# Minibinder variants against a P-II family nitrogen regulator

The target was a P-II family nitrogen regulator: MVKIEAIIRPERVNQVVQALEDIGCKGFHFVNVTGQGQQQGVEVFTGRGATTTSRSSLPKTLLVTVVKDDQKDSVVEAIIESARSGNIGDGKIFVSSVGEVIRVRTGDRNEDAL

Starting minibinder: GNGEPVPEEVYYAYFSEFLARLQRISAAEARDFMRRTRAEAREVFKNDEQFEMFMGYANFNAKMQFGPDAVPPDQ

Here is the predicted structure of the unmutated complex.
């Protein structure tokens, strides 16, 4: 079993989710995260007037899924194809082994917990 | 339209601002907030691709936080 952690451009999240669902991968979580960056105050206009944000960060989306070893390549390729723009800042995918998975509701283990 | 895209730094500032606001509302406020978000995004993002991709992100986060009813059916 492997854990796949993908840091992707936030605007690509719908495409990535759709691509994963299309290949039958439905067990995933996401977190909105901030990347390291250099920014000045940026003016953002709202219906209530202008606001300024001071920024040293870039928003990214972290997607996490745990899959069987034989699903790894198809999941990684689906993320790559749906998330890439071809420009610097497209993100990274981290693949690591998972020693044990346990479903909290049932106590099912490993592949029975997926 | 095919208006001029905003610079990337400005584009992503709107993403961050959207998330900050989303964390400050209740489920009962979500639909009206998302309607207002679409209207504001249309005014800011004259480029159609930027607008659609921003709204895709906004709708996704609203649905994940409050469920599918958070997004207006005409959006």
């Amino acid at each position: 079993m492997v854990k796949i952690e993908a840091i992707i451009r936030p605007e690509r999240v719908n495409q990535v989710v759709q691509a994963l669902e299309d290949i039958g991968c439905k067990g995933f979580h996401f977190v909105n995260v901030t990347g390291q960056g250099q920014q000045q105050g940026v003016e953002v206009f709202t219906g209530r007037g202008a606001t300024t944000t001071s920024r040293s960060s870039l928003p990214k989306t972290l997607l996490v899924t745990v899959v069987k070893d034989d699903q790894k390549d198809s999941v990684v390729e689906a993320i790559i194809e749906s998330a890439r723009s071809g420009n610097i800042g497209d993100g990274k995918i981290f693949v690591s082994s998972v020693g044990e998975v346990i479903r909290v509701r049932t106590g099912d283990r490993n592949e029975d917990a997926l | 339209g095919n208006g001029e895209p905003v610079p990337e730094e400005v584009y992503y500032a709107y993403f961050s601002e959207f998330l900050a606001r989303l964390q400050r509302i209740s489920a009962a406020e979500a639909r009206d907030f998302m309607r207002r978000t679409r209207a504001e995004a249309r005014e800011v993002f004259k480029n159609d691709e930027q607008f659609e991709m921003f709204m895709g992100y906004a709708n996704f986060n609203a649905k994940m936080q409050f469920g599918p009813d958070a997004v207006p059916p005409d959006q």

All structures and changes in binding were predicted by computer, not measured in the lab.

## Mutant 1

With Met53 to Gly in binder helix 3, computed binding went up sharply. The methionine had rested against target Glu11 and Arg12. Glycine only grazed Glu11, which gained a contact with binder Tyr11, so removing the side chain may have relieved crowding. This mutant became the reference, the basis for further substitutions and comparisons.

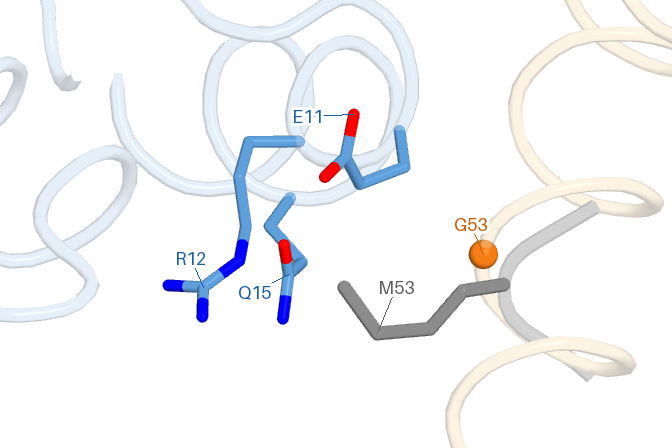
Met53 to Gly near target Glu11, Arg12 and Gln15, with the old side chain gray, the new residue orange and the target blue. Throughout, dashed lines are the polar contacts of just the one model drawn; the text counts only contacts that most of the models share.

## Mutant 2

Tyr12 to Glu in helix 1, together with Asn61 to Leu in helix 3, greatly underperformed the reference in silico. Tyr12 had hydrogen-bonded to target Arg9 and Glu11, and Asn61 to target Asn32. The mutant could not be placed reliably, leaving each substitution's share of the loss unknown.

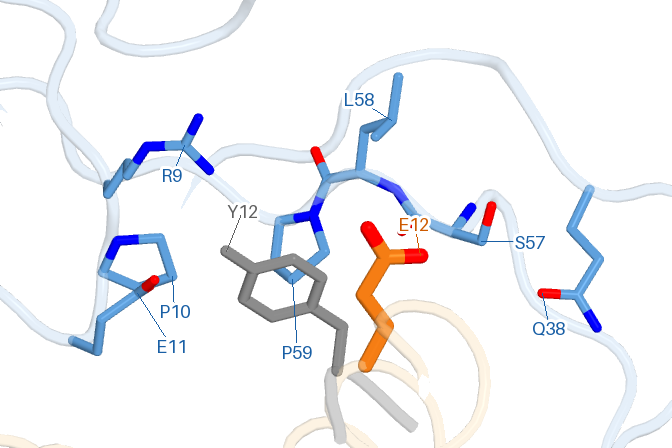
Tyr12 to Glu, overlaid on the reference pose, near target Arg9, Pro10, Glu11 and Pro59.

## Mutant 3

Asn61 to His made the modelled interaction weaker. Histidine lay against target Phe30 but gave up the hydrogen bond to target Asn32, suggesting that the smaller amide better suited this polar partner.

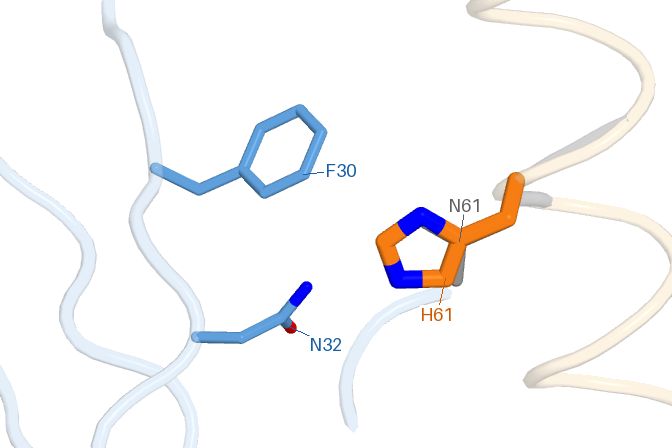
Asn61 to His near target Phe30 and Asn32, with the old binder overlaid on the new pose.

## Mutant 4

Combining Tyr12 to Glu with Glu17 to Asp, both in helix 1, had a strongly negative predicted effect. Glu12 still met target Pro59, as binder Phe15 now did, but lost the tyrosine's hydrogen bonds and its packing against target Pro10 and Glu11. Asp17 no longer reached target Val44. Exchanging a ring for a negative charge near Glu11 was plausibly costly, though this pair alone could not establish that.

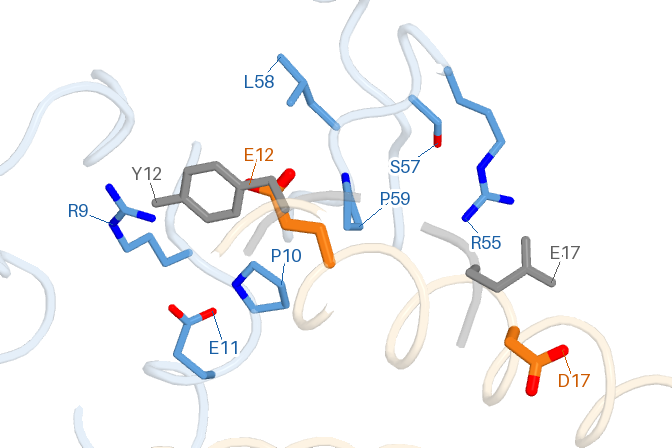
Tyr12 to Glu and Glu17 to Asp, with target Arg9, Pro10, Glu11 and Pro59.

## Mutant 5

Computed binding fell steeply with Tyr57 to Gly and Phe60 to Leu in helix 3. Tyr57 had covered target Pro10, while Phe60 had met target Val13, Val17 and Phe30. No dependable arrangement emerged for the mutant. Lost hydrophobic packing was a possible cause, but neither substitution was tested alone.

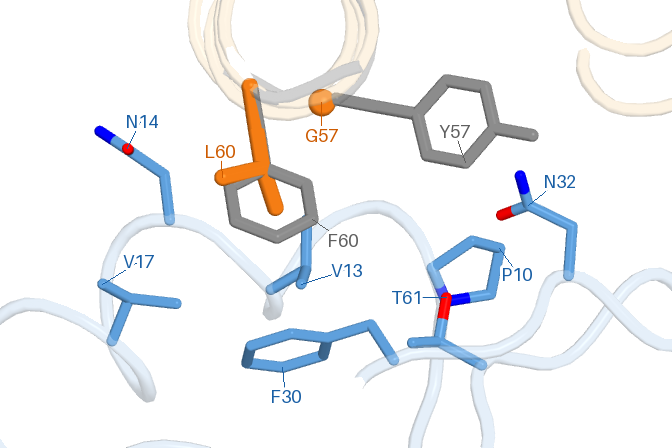
Tyr57 to Gly and Phe60 to Leu, overlaid on the reference pose, near target Pro10, Val13, Val17 and Phe30.

## Mutant 6

Phe60 to Ala left computed binding about the same. Alanine only brushed target Val13, Asn14 and Phe30, and binder Ala13 lost its packing against target Val42. Despite its hydrophobic contacts, the ring appeared dispensable, which cast suspicion on Tyr57 to Gly in mutant 5. The reference was kept.

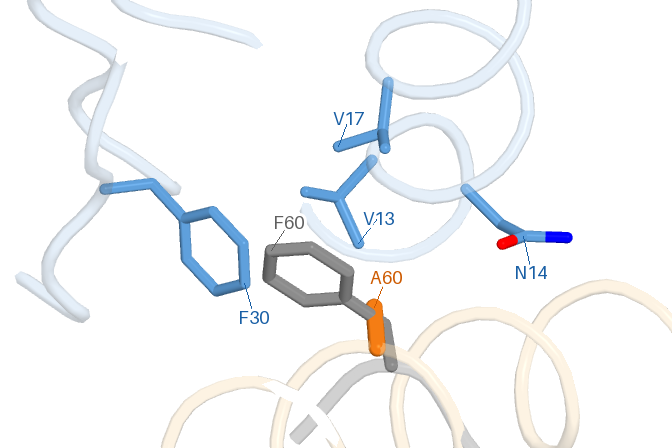
Phe60 to Ala near target Val13, Asn14, Val17 and Phe30.

## Mutant 7

The predicted effect of Arg36 to Glu in helix 2 was neutral. A repulsive pairing with target Arg48 became a salt bridge, but binder Arg21 now lay close to that same arginine. The two electrostatic changes may have cancelled, and the substitution was not retained.

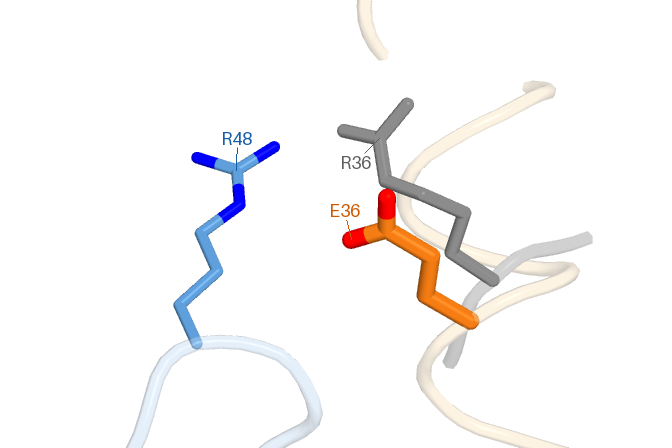
Arg36 to Glu beside target Arg48.

## Mutant 8

Phe60 to Ala with Met64 to Gln, both in helix 3, outperformed the reference in silico. Met64 had made no consistent contact, whereas Gln64 lay against target Phe30 and hydrogen-bonded to its backbone. Ala60 also met Phe30, although binder Glu8 and Tyr12 lost their polar links to target Arg9. Since Ala60 alone had been neutral, the glutamine's amide probably supplied the gain, at least alongside alanine. Both substitutions entered the reference.

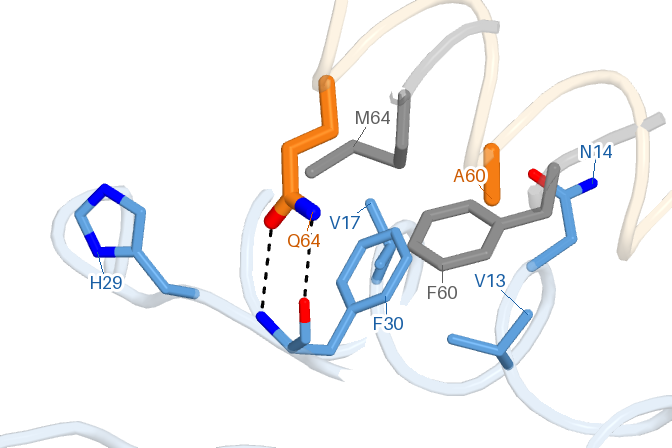
Phe60 to Ala and Met64 to Gln near target Val13, His29 and Phe30.

## Mutant 9

The mutant carrying Gly53 to Arg and Ala60 to His was expected to be a far weaker binder. The small residues had sat by target Glu11 and Phe30, respectively. Larger ones may have crowded helix 3 away, but without a trustworthy pose neither could be singled out.

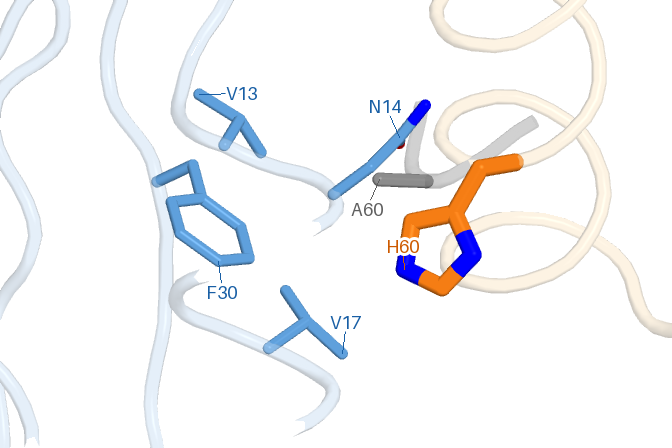
Ala60 to His near target Val13, Asn14, Val17 and Phe30.

## Mutant 10

After Gln64 to Phe, computed binding went down. The ring pressed against target His29 and Phe30 but could not reproduce the hydrogen bond to the Phe30 backbone. That polar contact seemed worth more than added hydrophobic surface.

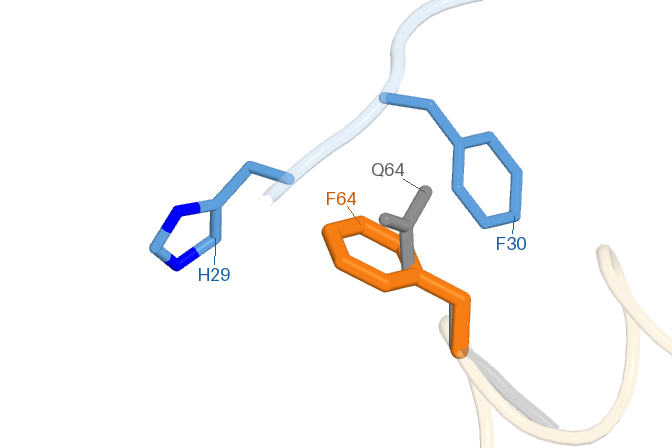
Gln64 to Phe near target His29 and Phe30, with the old binder overlaid on the new pose.

## Mutant 11

Leu19 to Met in helix 1 performed much like the reference in silico. Both side chains rested on target Asn32, so one sizeable nonpolar group had simply replaced another. Leucine stayed in the reference.

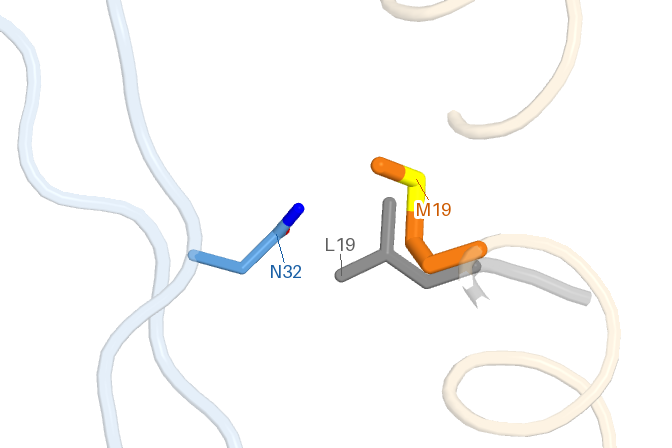
Leu19 to Met beside target Asn32.

## Mutant 12

Phe15 to Trp in helix 1 made the modelled interaction much weaker. Phenylalanine had fitted against target Pro10 and Glu11. The larger indole may have lacked room there, although the mutant's placement was too uncertain to show this.

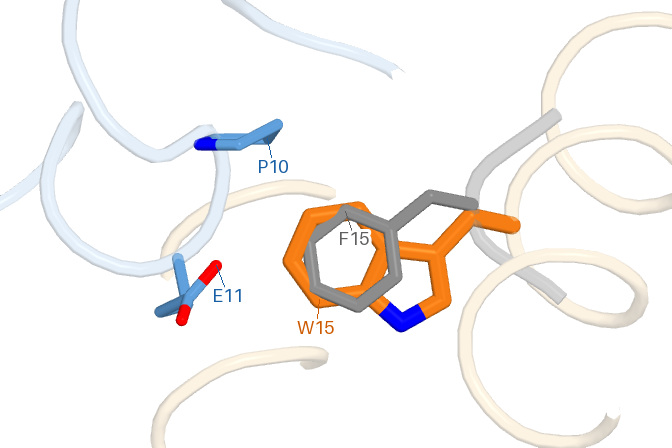
Phe15 to Trp near target Pro10 and Glu11.

## Mutant 13

Leu19 to Ala had a positive predicted effect. Alanine scarcely reached target Asn32, while binder Glu40 gained a hydrogen bond to the backbone of target Gly47. As leucine and methionine had been equivalent, less nonpolar bulk beside the polar Asn32 may have let the binder settle differently. Ala19 was carried forward.

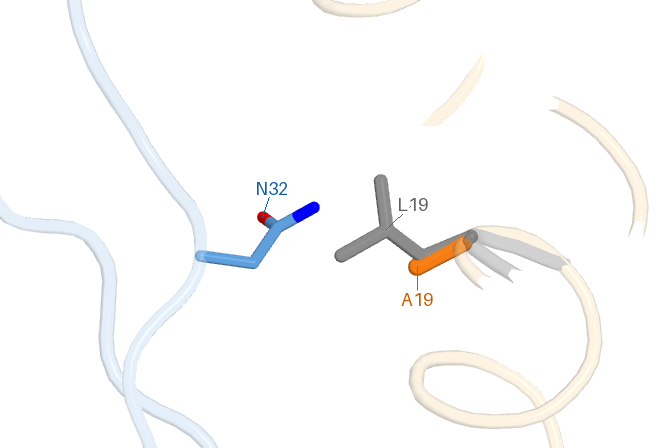
Leu19 to Ala beside target Asn32, with the old binder overlaid on the new pose.

## Mutant 14

Computed binding held roughly steady with Glu40 to Asp in helix 2. The shorter side chain lost its contacts with target Thr46 and Gly47, including the hydrogen bond. The binder also shifted, separating its Tyr14 and Glu17 from target Val44 and breaking the bond from Tyr14 to the target Phe45 backbone. The contacts did not explain why this cost so little. Glu40 was kept.

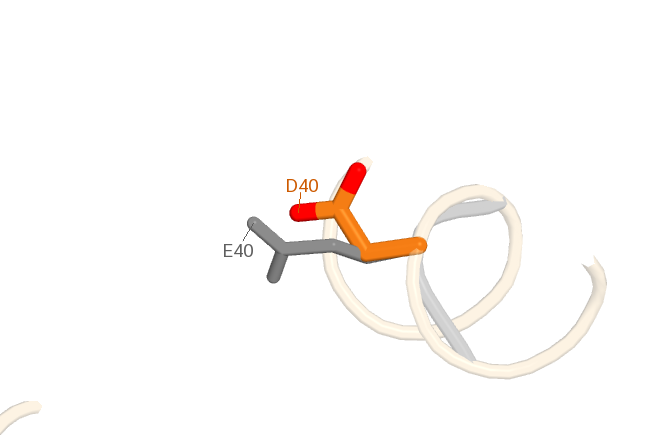
Glu40 to Asp, with the old binder overlaid on the new pose and no target residue near enough to draw.

## Mutant 15

Glu17 to Asp made little predicted difference. Aspartate left target Val44 and only skimmed target Thr46 and Ala50. As the binder moved, its Tyr14 lost target Val44 and Phe45, and its Glu40 lost packing against Thr46. This tolerance, though seen in a later background, pointed to Tyr12 to Glu as the main liability in mutant 4. The reference was unchanged.

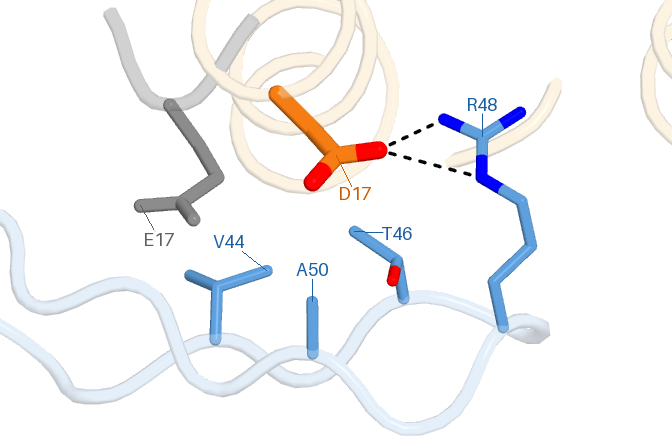
Glu17 to Asp near target Val44, Thr46, Arg48 and Ala50.

## Mutant 16

Ala13 to Met in helix 1, paired with Gln64 to Thr, underperformed by a wide margin in silico. Ala13 had lightly touched target Val42, Val44 and Ser54, but methionine found no lasting partner. Thr64 hardly reached target Phe30 and lacked the backbone hydrogen bond. The pose also shifted, taking binder Tyr14 and Glu17 off target Val44. Either substitution could have contributed.

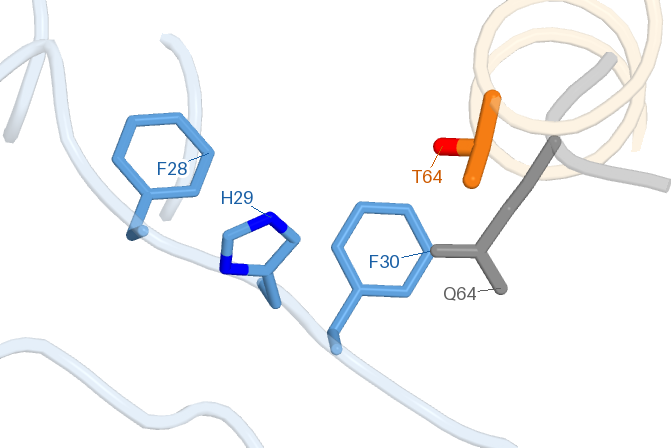
Gln64 to Thr near target Phe28, His29 and Phe30.

## Mutant 17

With Gly56 to Asn in helix 3, the design was expected to be a much weaker binder. Glycine had just touched target Val13 and Asn14. In the mutant, binder Asn56 and Ala60 both leaned on Asn14, while binder Tyr57 lost its packing against Val13. The added side chain may have kept the helix from seating properly.

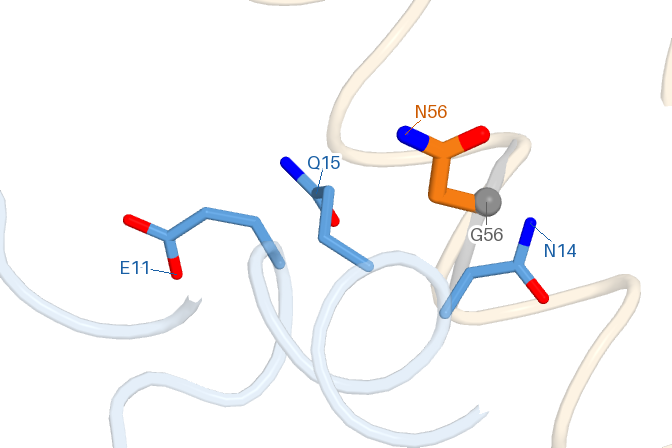
Gly56 to Asn near target Glu11, Asn14 and Gln15.

## The final design and what the target favored

Mutant 13 was the best overall and was expected to be a far stronger binder than the start. It carried Leu19 to Ala, Met53 to Gly, Phe60 to Ala and Met64 to Gln.

Final minibinder: GNGEPVPEEVYYAYFSEFAARLQRISAAEARDFMRRTRAEAREVFKNDEQFEGFMGYANANAKQQFGPDAVPPDQ

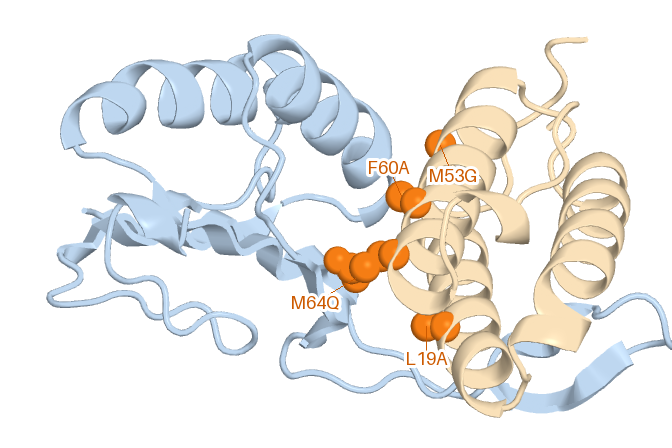
The final complex, with the target pale blue, the binder pale orange and side chains differing from the start as orange spheres.

The predictions favored aromatic binder residues around target Pro10 and Glu11: Tyr11, Tyr12 and Phe15 from helix 1, and Tyr57 from helix 3. Tyr12 also hydrogen-bonded to target Glu11, and Tyr57 to target Asn32. At binder position 64 they favored glutamine, whose amide reached the backbone of target Phe30.

Small binder residues were preferred at 19 (alanine) and at 53 and 56 (glycine), and alanine sufficed at 60. Binder Tyr14, Glu17, Arg21 and Glu40 lined target Val44 to Gly47, a more forgiving region where either glutamate could be shortened at little predicted cost.

The predictions argued against adding bulk at binder positions 15, 19, 53 and 56, and against replacing the amides at 61 and 64 with rings. Removing the ring of Tyr12 or Tyr57 also looked unfavorable, although that evidence came only from double mutants.